# Side-chain swaps in a minibinder against a glutathione S-transferase domain protein

The starting design is a 64-residue minibinder that meets its target with an N-terminal loop and two helices. The target is a glutathione S-transferase N-terminal domain-containing protein from Pseudomonadota.

Target sequence: MGTPCRILGKASSINVRKVLWTCEELDLSYQQEDWGSGFQSTHSPEFLALNPNAQVPVLIDDAGALWESNSICRYLANLHPGSGLLPIAPRARALVEQWMDWQGTQ

Starting design: NRLDNEGADAGMTPEEKKARKERILRTLKVFFAQVAEAAAKGLVAEYILAIIFNVDMLEYVLNQ

The predicted pose of the binder on its target:
Amino acid sequence: MGTPCRILGKASSINVRKVLWTCEELDLSYQQEDWGSGFQSTHSPEFLALNPNAQVPVLIDDAGALWESNSICRYLANLHPGSGLLPIAPRARALVEQWMDWQGTQ
Amino acid sequence: NRLDNEGADAGMTPEEKKARKERILRTLKVFFAQVAEAAAKGLVAEYILAIIFNVDMLEYVLNQ
């Protein structure tokens, strides 16, 4: 159980919820911080230094800031390969990612 | 991505919004049928991220 990662983004965001739920499935400690409409601005210089697209979520861990919710979820799953959240075999993985990427483009 | 940042249905007529919602729901039915088939084969664990994403999508669409 490492140091809790920080997840920047309001919990009402569909893309933020994907990351929060992934953390819960992996049994990870995290600290969610409210950013976005109604909270801290994603257009502040501080936030733009973490994500130049001014979008939530942003994950911050010991390796730095990472943005794009689908990439964050894949990164977290890959850090925990025994979790089984994402297949390793190429065809099985492609089928799962097909549905993740479909969702992300709607 | 698009659902959070631009209001993906901004500028659509009510008819267009309904058609989009119905298309998404039809597609989600296919997804969940595939999950049920995977579960019958003992393979559902490999679908967990896809399930997370598309349960989230279903909740969003139903709350529109």
């Amino acid at each position: 159980m490492g140091t809790p990662c920080r997840i920047l983004g309001k919990a009402s965001s569909i893309n933020v919820r994907k990351v929060l739920w992934t953390c819960e499935e992996l049994d990870l400690s995290y600290q969610q911080e409210d950013w976005g409409s109604g909270f801290q601005s994603t257009h502040s210089p501080e936030f733009l230094a973490l994500n130049p697209n001014a979008q939530v979520p942003v994950l911050i861990d010991d390796a730095g800031a990472l943005w794009e919710s689908n990439s964050i979820c894949r990164y977290l799953a890959n850090l925990h390969p025994g979790s089984g959240l994402l297949p390793i075999a190429p065809r099985a993985r492609a089928l799962v990612e097909q549905w993740m990427d479909w969702q992300g483009t709607q | 991505n698009r659902l959070d940042n631009e209001g993906a249905d901004a500028g659509m007529t009510p008819e267009e919004k309904k058609a989009r919602k119905e298309r998404i729901l039809r597609t989600l039915k296919v997804f969940f049928a595939q999950v049920a088939e995977a579960a019958a084969k003992g393979l559902v664990a490999e679908y967990i991220l896809a399930i997370i994403f598309n349960v989230d999508m279903l909740e969003y669409v139903l709350n529109q």

The binder's loop lies by the target's Ser13, Ile14 and Asn15, and its first helix runs along the target's Trp99 and Trp102. Its second helix sits between target helices, touching Lys18, Trp21, Cys73 and Met100, among others. All structures and outcomes here are computed predictions, and none has been measured. Each swap is made on the running best, initially the starting design.

## Tyr47Arg

Binder Tyr47, early in the second helix, rests against the target's Val96. What happens when arginine replaces it?

Predicted affinity is far lower, and the model cannot place the binder reliably. A charge may be unwelcome beside nonpolar valine, though that contact alone hardly explains so large an effect.

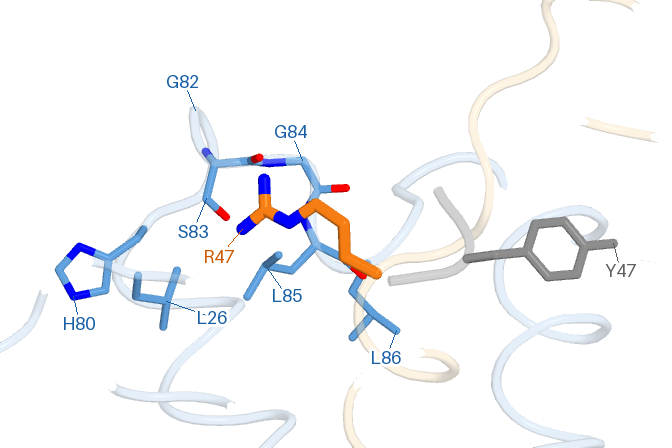
Tyr47Arg laid onto the earlier design's pose, with the old side chain gray, the new one orange and target residues, including Leu85 and Leu86, blue. In every panel, a dashed line is a polar contact in that particular model; only those that persist from model to model count as bonds in the text.

## Asn54Arg

In the second helix, binder Asn54 hydrogen-bonds to the backbone of target Trp99 and touches Trp102 and Gln103. How does arginine fare here?

The calculation strongly disfavors it, and no dependable binding arrangement emerges. A long, charged side chain probably cannot fit where a neutral amide meets the target's backbone.

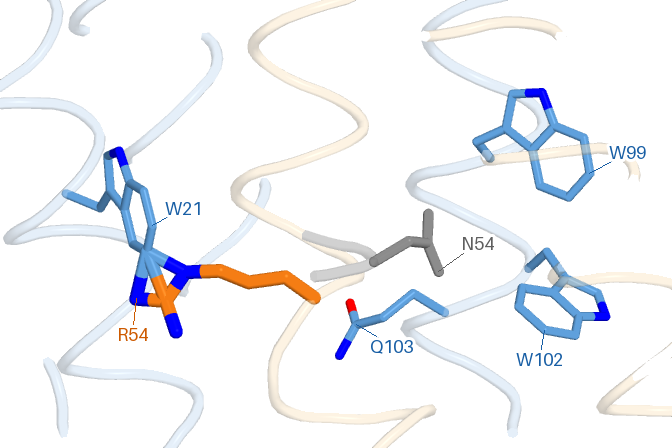
Asn54Arg with target Trp21, Trp99, Trp102 and Gln103.

## Asp56Pro

Binder Asp56, in the second helix, touches the target's Ile14 and forms a salt bridge with its Arg17. What does proline do?

Predicted affinity is far higher, and this design becomes the running best. Pro56 gives up the salt bridge and nestles against target Ile14 and Trp21. Binder Ile52 gains contact with target Lys18, while Tyr47 and Leu49 lose the target's Val96 and Thr22, respectively. Proline often strains a helix, but its compact, nonpolar ring seems to suit this greasy patch better than a carboxylate.

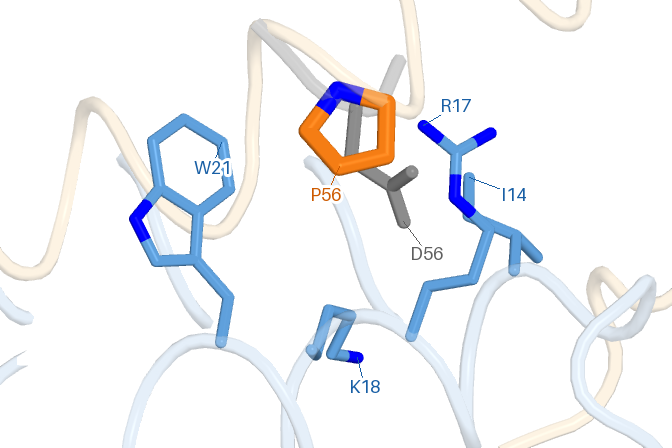
Asp56Pro with target Ile14, Arg17, Lys18 and Trp21.

## Phe31His

On the first helix, binder Phe31 leans against the target's Trp99. How does histidine compare?

The design is much less likely to bind, by the model, which finds no trustworthy placement. The smaller, more polar ring is presumably a poor cover for tryptophan's broad face.

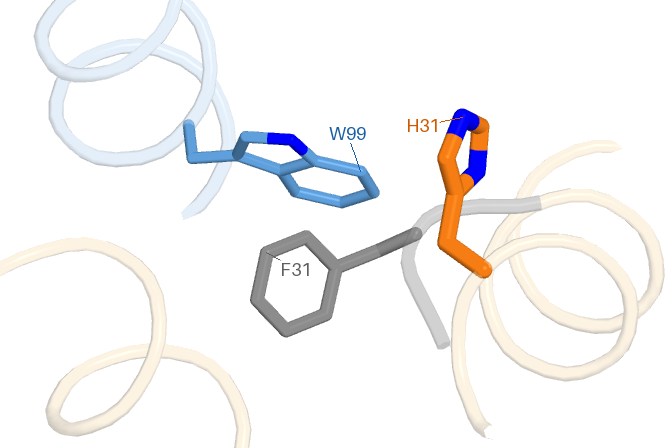
Phe31His beside target Trp99.

## Leu3Met

Binder Leu3, in the loop, touches the target's Gln106. What follows from a swap to methionine?

Predicted affinity is about the same, so leucine stays. Met3 only grazes target Asn15 and Gln55. Binder Arg2 reaches target Thr105, while Asp4 loses hydrogen bonds to the target's Ser13 and Ile14, suggesting that the loop can rearrange at little cost.

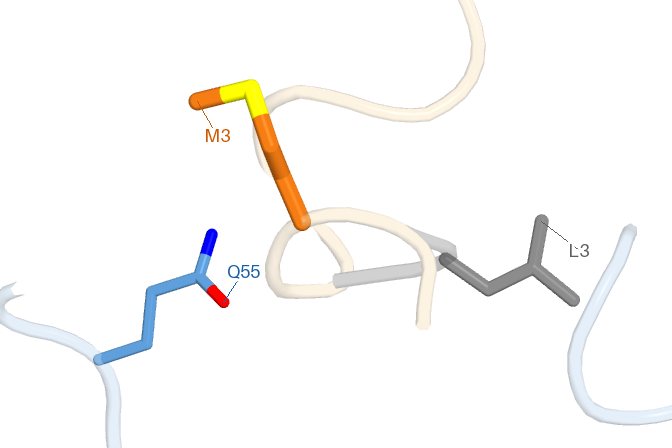
Leu3Met near target Gln55, with the old binder laid onto the new pose.

## Gln34Tyr

Binder Gln34, in the first helix, both touches and hydrogen-bonds to target Trp99. Which does the calculation prefer, glutamine or tyrosine?

Tyrosine is disfavored. It still lies against Trp99 but makes no hydrogen bond to it. That loss is the likely cost, even though binder Asn1 gains a bond to target Asn15.

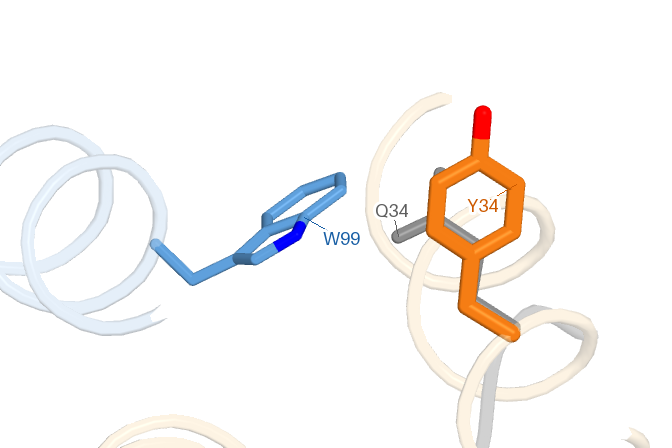
Gln34Tyr beside target Trp99.

## Ile24Phe

Binder Ile24, also in the first helix, contacts the target's Trp102. What is the effect of phenylalanine?

Predicted affinity is lower. Phe24 meets target Gln106 instead, while binder Leu49 gains the target's Thr22 and Cys73 and binder Ile52 loses its Glu25. The ring may be too bulky for isoleucine's place against the tryptophan.

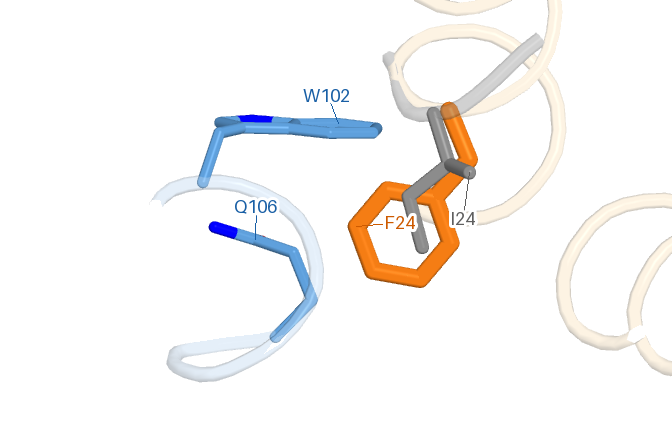
Ile24Phe with target Trp102 and Gln106.

## Asn54Gln

Binder Asn54 still bonds to the target's Trp99 backbone and touches Trp102 and Gln103. What if it becomes glutamine, one carbon longer?

The calculation has no clear preference, and asparagine remains. Gln54 keeps the backbone bond and the Trp102 contact, though it loses Gln103. Set beside the arginine result, this suggests that a neutral amide matters more than its exact length.

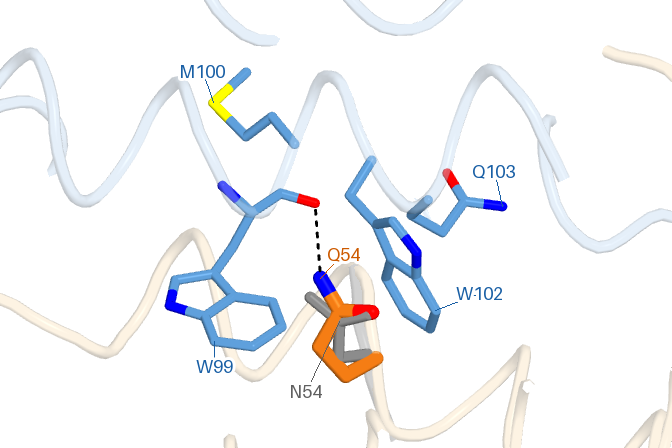
Asn54Gln with target Trp99, Met100, Trp102 and Gln103.

## Phe53Lys

Midway along the second helix, binder Phe53 sits among target Lys18, Asn70, Cys73, Met100 and Gln103. How does lysine do there?

By the model, binding is far less likely, and the binder has no reliable position. Burying a positive charge next to the target's own Lys18 is probably costly.

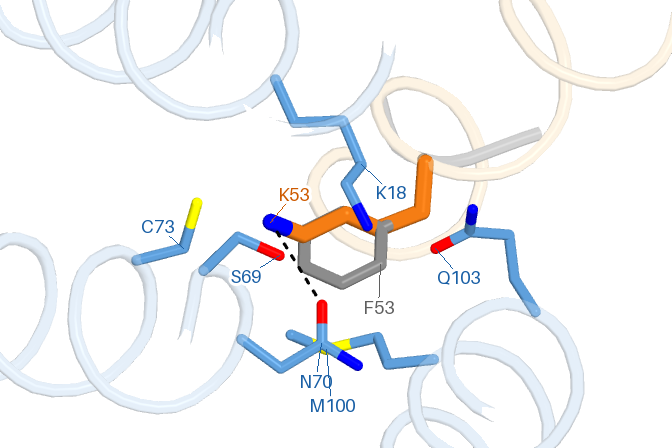
Phe53Lys among target Lys18, Asn70, Cys73, Met100 and Gln103.

## Ile52Phe

Binder Ile52, in the second helix, lies against target Lys18, Trp21 and Glu25. What comes of putting phenylalanine here?

Predicted affinity is much lower. Phe52 keeps Trp21 and Glu25 but trades Lys18 for target Thr22, which binder Leu49 now also touches. A flat ring seems to match this surface poorly compared with branched isoleucine.

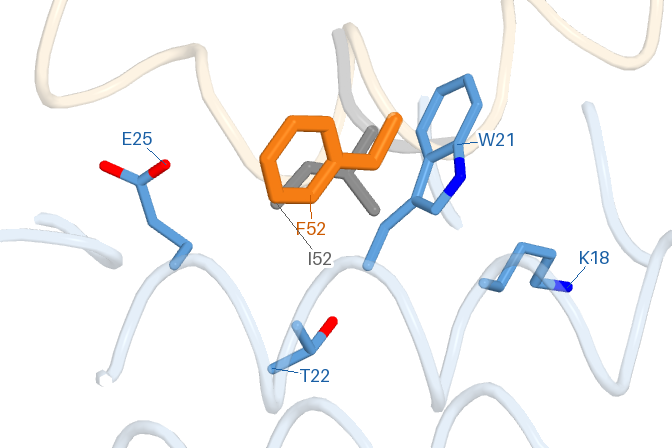
Ile52Phe with target Lys18, Trp21, Thr22 and Glu25.

## Phe53Val

Binder Phe53 occupies the pocket lined by target Lys18, Asn70, Cys73, Met100 and Gln103. What happens with valine?

The calculation favors this design, which becomes the running best and carries Pro56 with it. Val53 retains all those neighbors except Cys73. The binder's loop gains contacts with target Asn15, Ser37 and Gln55, while its Ile24 and Asn54 leave target Trp102 and its Ile48 leaves Glu25. A smaller nonpolar residue may let the binder settle more comfortably.

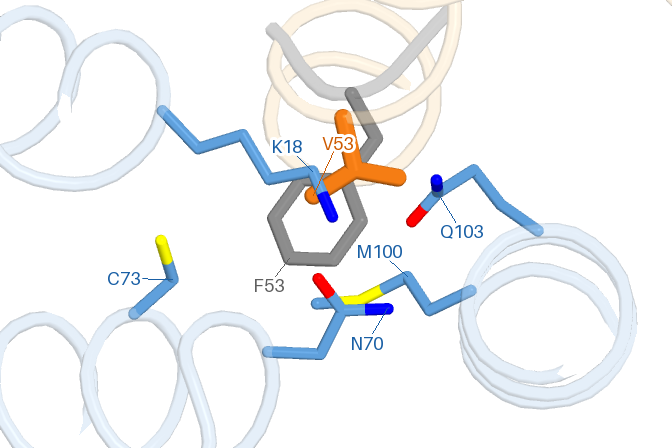
Phe53Val among target Lys18, Asn70, Cys73, Met100 and Gln103.

## Ala50Ile

Binder Ala50, in the second helix, only brushes target Val96, Trp99 and Met100. How does isoleucine compare?

The design is about as likely to bind, by the model, so alanine stays. Ile50 presses against Val96 and Trp99, and nearby binder residues gain contacts, but binder Val30 and Gln34 no longer lie snugly against Trp99. The gains and losses may cancel.

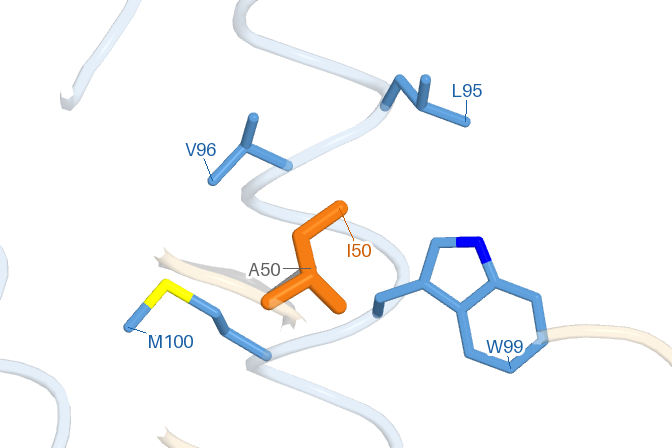
Ala50Ile with target Leu95, Val96, Trp99 and Met100.

## Val53Trp

Binder Val53 touches target Lys18, Asn70, Met100 and Gln103. What does tryptophan do in this pocket?

It is heavily disfavored by the calculation. Trp53 reaches target Cys73 and hydrogen-bonds to Asn70 and Gln103, while the binder's loop exchanges its contacts with target Ser37 and Gln55 for others. The large ring probably crowds the pocket more than its new bonds can repay.

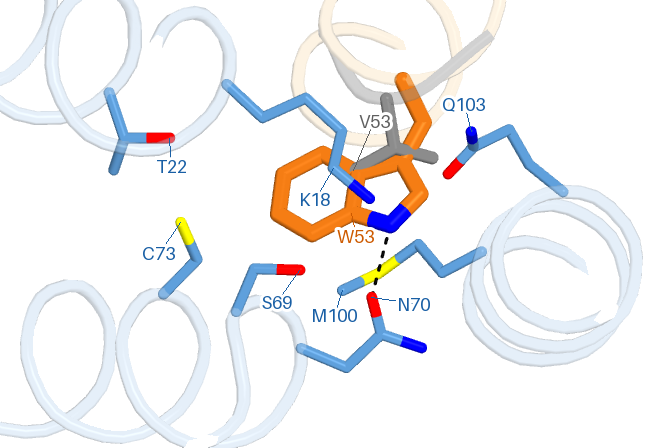
Val53Trp among target Lys18, Asn70, Cys73, Met100 and Gln103.

## Ile52Leu

In the running best, binder Ile52 contacts target Lys18 and Trp21. How does its isomer leucine fare?

Predicted affinity is lower. Leu52 keeps Trp21 but leaves Lys18 for the target's Thr22 and Glu25, and binder Val53 loses target Asn70. Since size is unchanged, the position of the branch appears to matter.

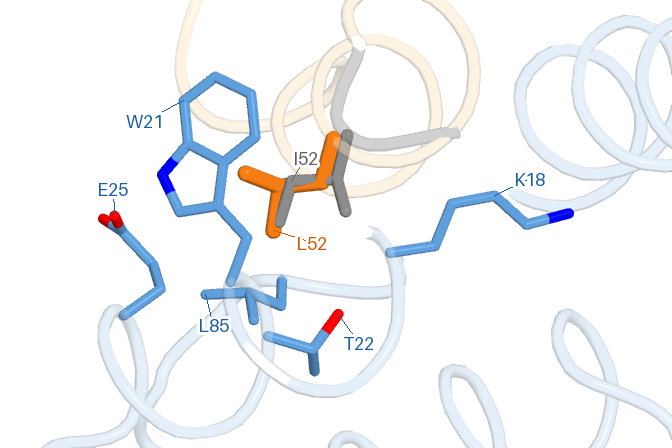
Ile52Leu with target Lys18, Trp21, Thr22 and Glu25.

## Asn5Tyr

In the loop, binder Asn5 hydrogen-bonds to target Asn15 and touches Gln55. What if it becomes tyrosine?

Predicted affinity hardly moves, and the swap is not kept. Tyr5 only skims those residues, and binder Glu6 loses its bond to the target's Ser37 backbone. These loop contacts seem to contribute little.

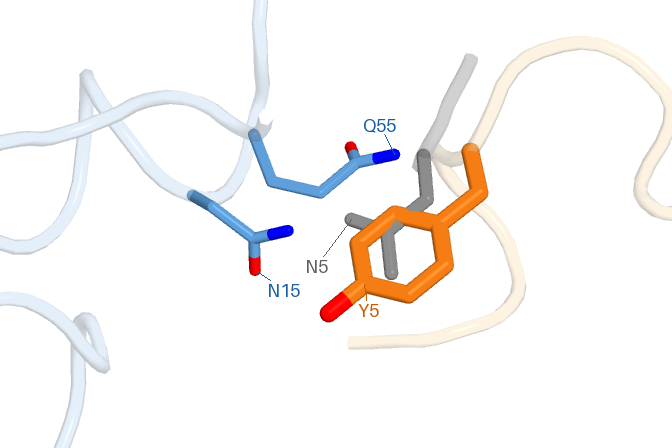
Asn5Tyr near target Asn15 and Gln55.

## Ile52Tyr

Binder Ile52 remains against target Lys18 and Trp21. What is the result with tyrosine?

The design is far less likely to bind, by the model. Tyr52 touches target Trp21, Thr22 and Glu25 and hydrogen-bonds to Glu25, while binder Val53 loses target Asn70. Like phenylalanine and leucine, tyrosine gives up Lys18, which points again to isoleucine's shape.

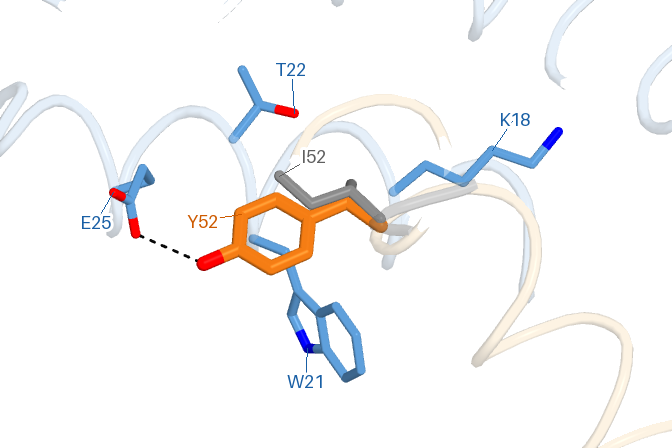
Ile52Tyr with target Lys18, Trp21, Thr22 and Glu25.

## Ile48Phe

Binder Ile48, early in the second helix, rests on Leu85 in a target loop. How does phenylalanine do here?

The calculation rates the two about equally, so isoleucine stays. Phe48 also meets Leu85, though the binder's loop loses contacts with target Ser13 and Asn15. Either nonpolar shape apparently serves.

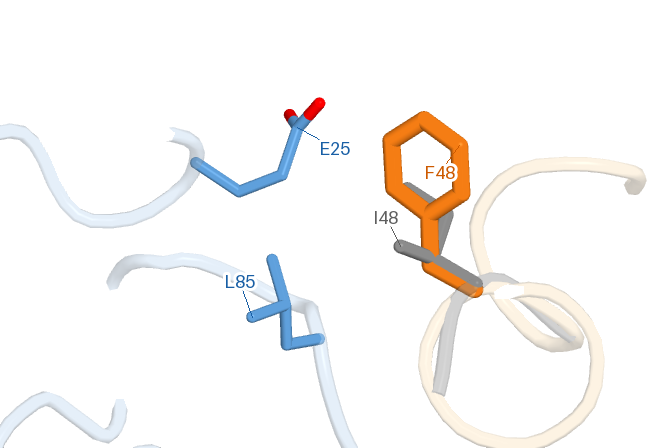
Ile48Phe with target Glu25 and Leu85.

## Leu49Met

Binder Leu49, in the second helix, is surrounded by target Cys73, Arg74, Leu85, Leu86 and Met100. What does methionine do?

Predicted affinity is essentially unchanged, and leucine is retained. Met49 keeps all these contacts except Arg74, probably because its flexible, nonpolar chain fills much the same space.

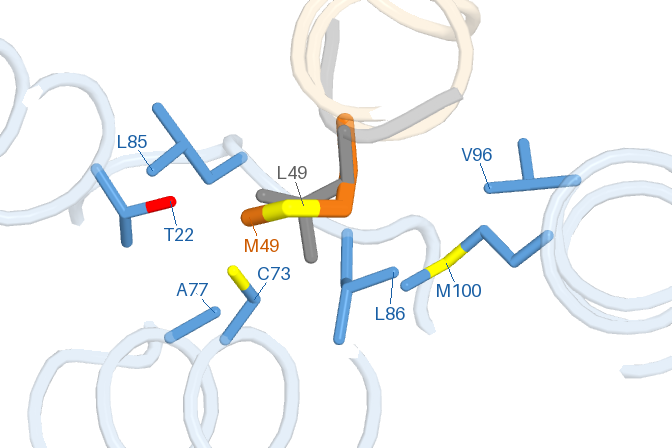
Leu49Met among target Cys73, Leu85, Leu86 and Met100.

## What this target wants from a binder

The best design overall carries Asp56Pro and Phe53Val. Its predicted affinity is far higher than the starting design's, and its interface is modelled with confidence.

Final design: NRLDNEGADAGMTPEEKKARKERILRTLKVFFAQVAEAAAKGLVAEYILAIIVNVPMLEYVLNQ

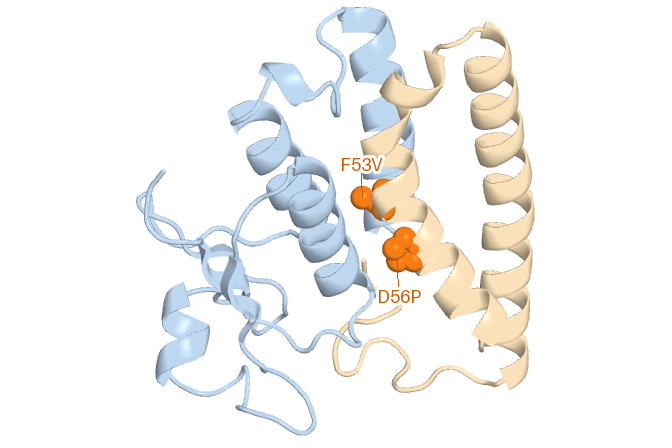
The whole final complex, with the target pale blue, the binder pale orange and the changed side chains, Val53 and Pro56, as orange spheres.

The predictions favor compact, nonpolar residues along the binder's second helix: Pro56 against target Ile14 and Trp21, Val53 in the pocket by Lys18 and Met100, and Ile52 across Lys18 and Trp21. Binder position 54 suits a neutral amide. On the first helix, they favor Phe31 and hydrogen-bonding Gln34 against target Trp99, and isoleucine over phenylalanine at 24. Binder positions 48, 49 and 50 tolerate the nonpolar alternatives tried, and the loop swaps at 3 and 5 make little difference.

The calculation argues against arginine at binder positions 47 and 54, lysine or tryptophan at 53, histidine at 31, tyrosine at 34, and leucine or aromatic rings at 52. On this target, close nonpolar fit appears to do more for predicted affinity than added bulk, even when that bulk brings new hydrogen bonds.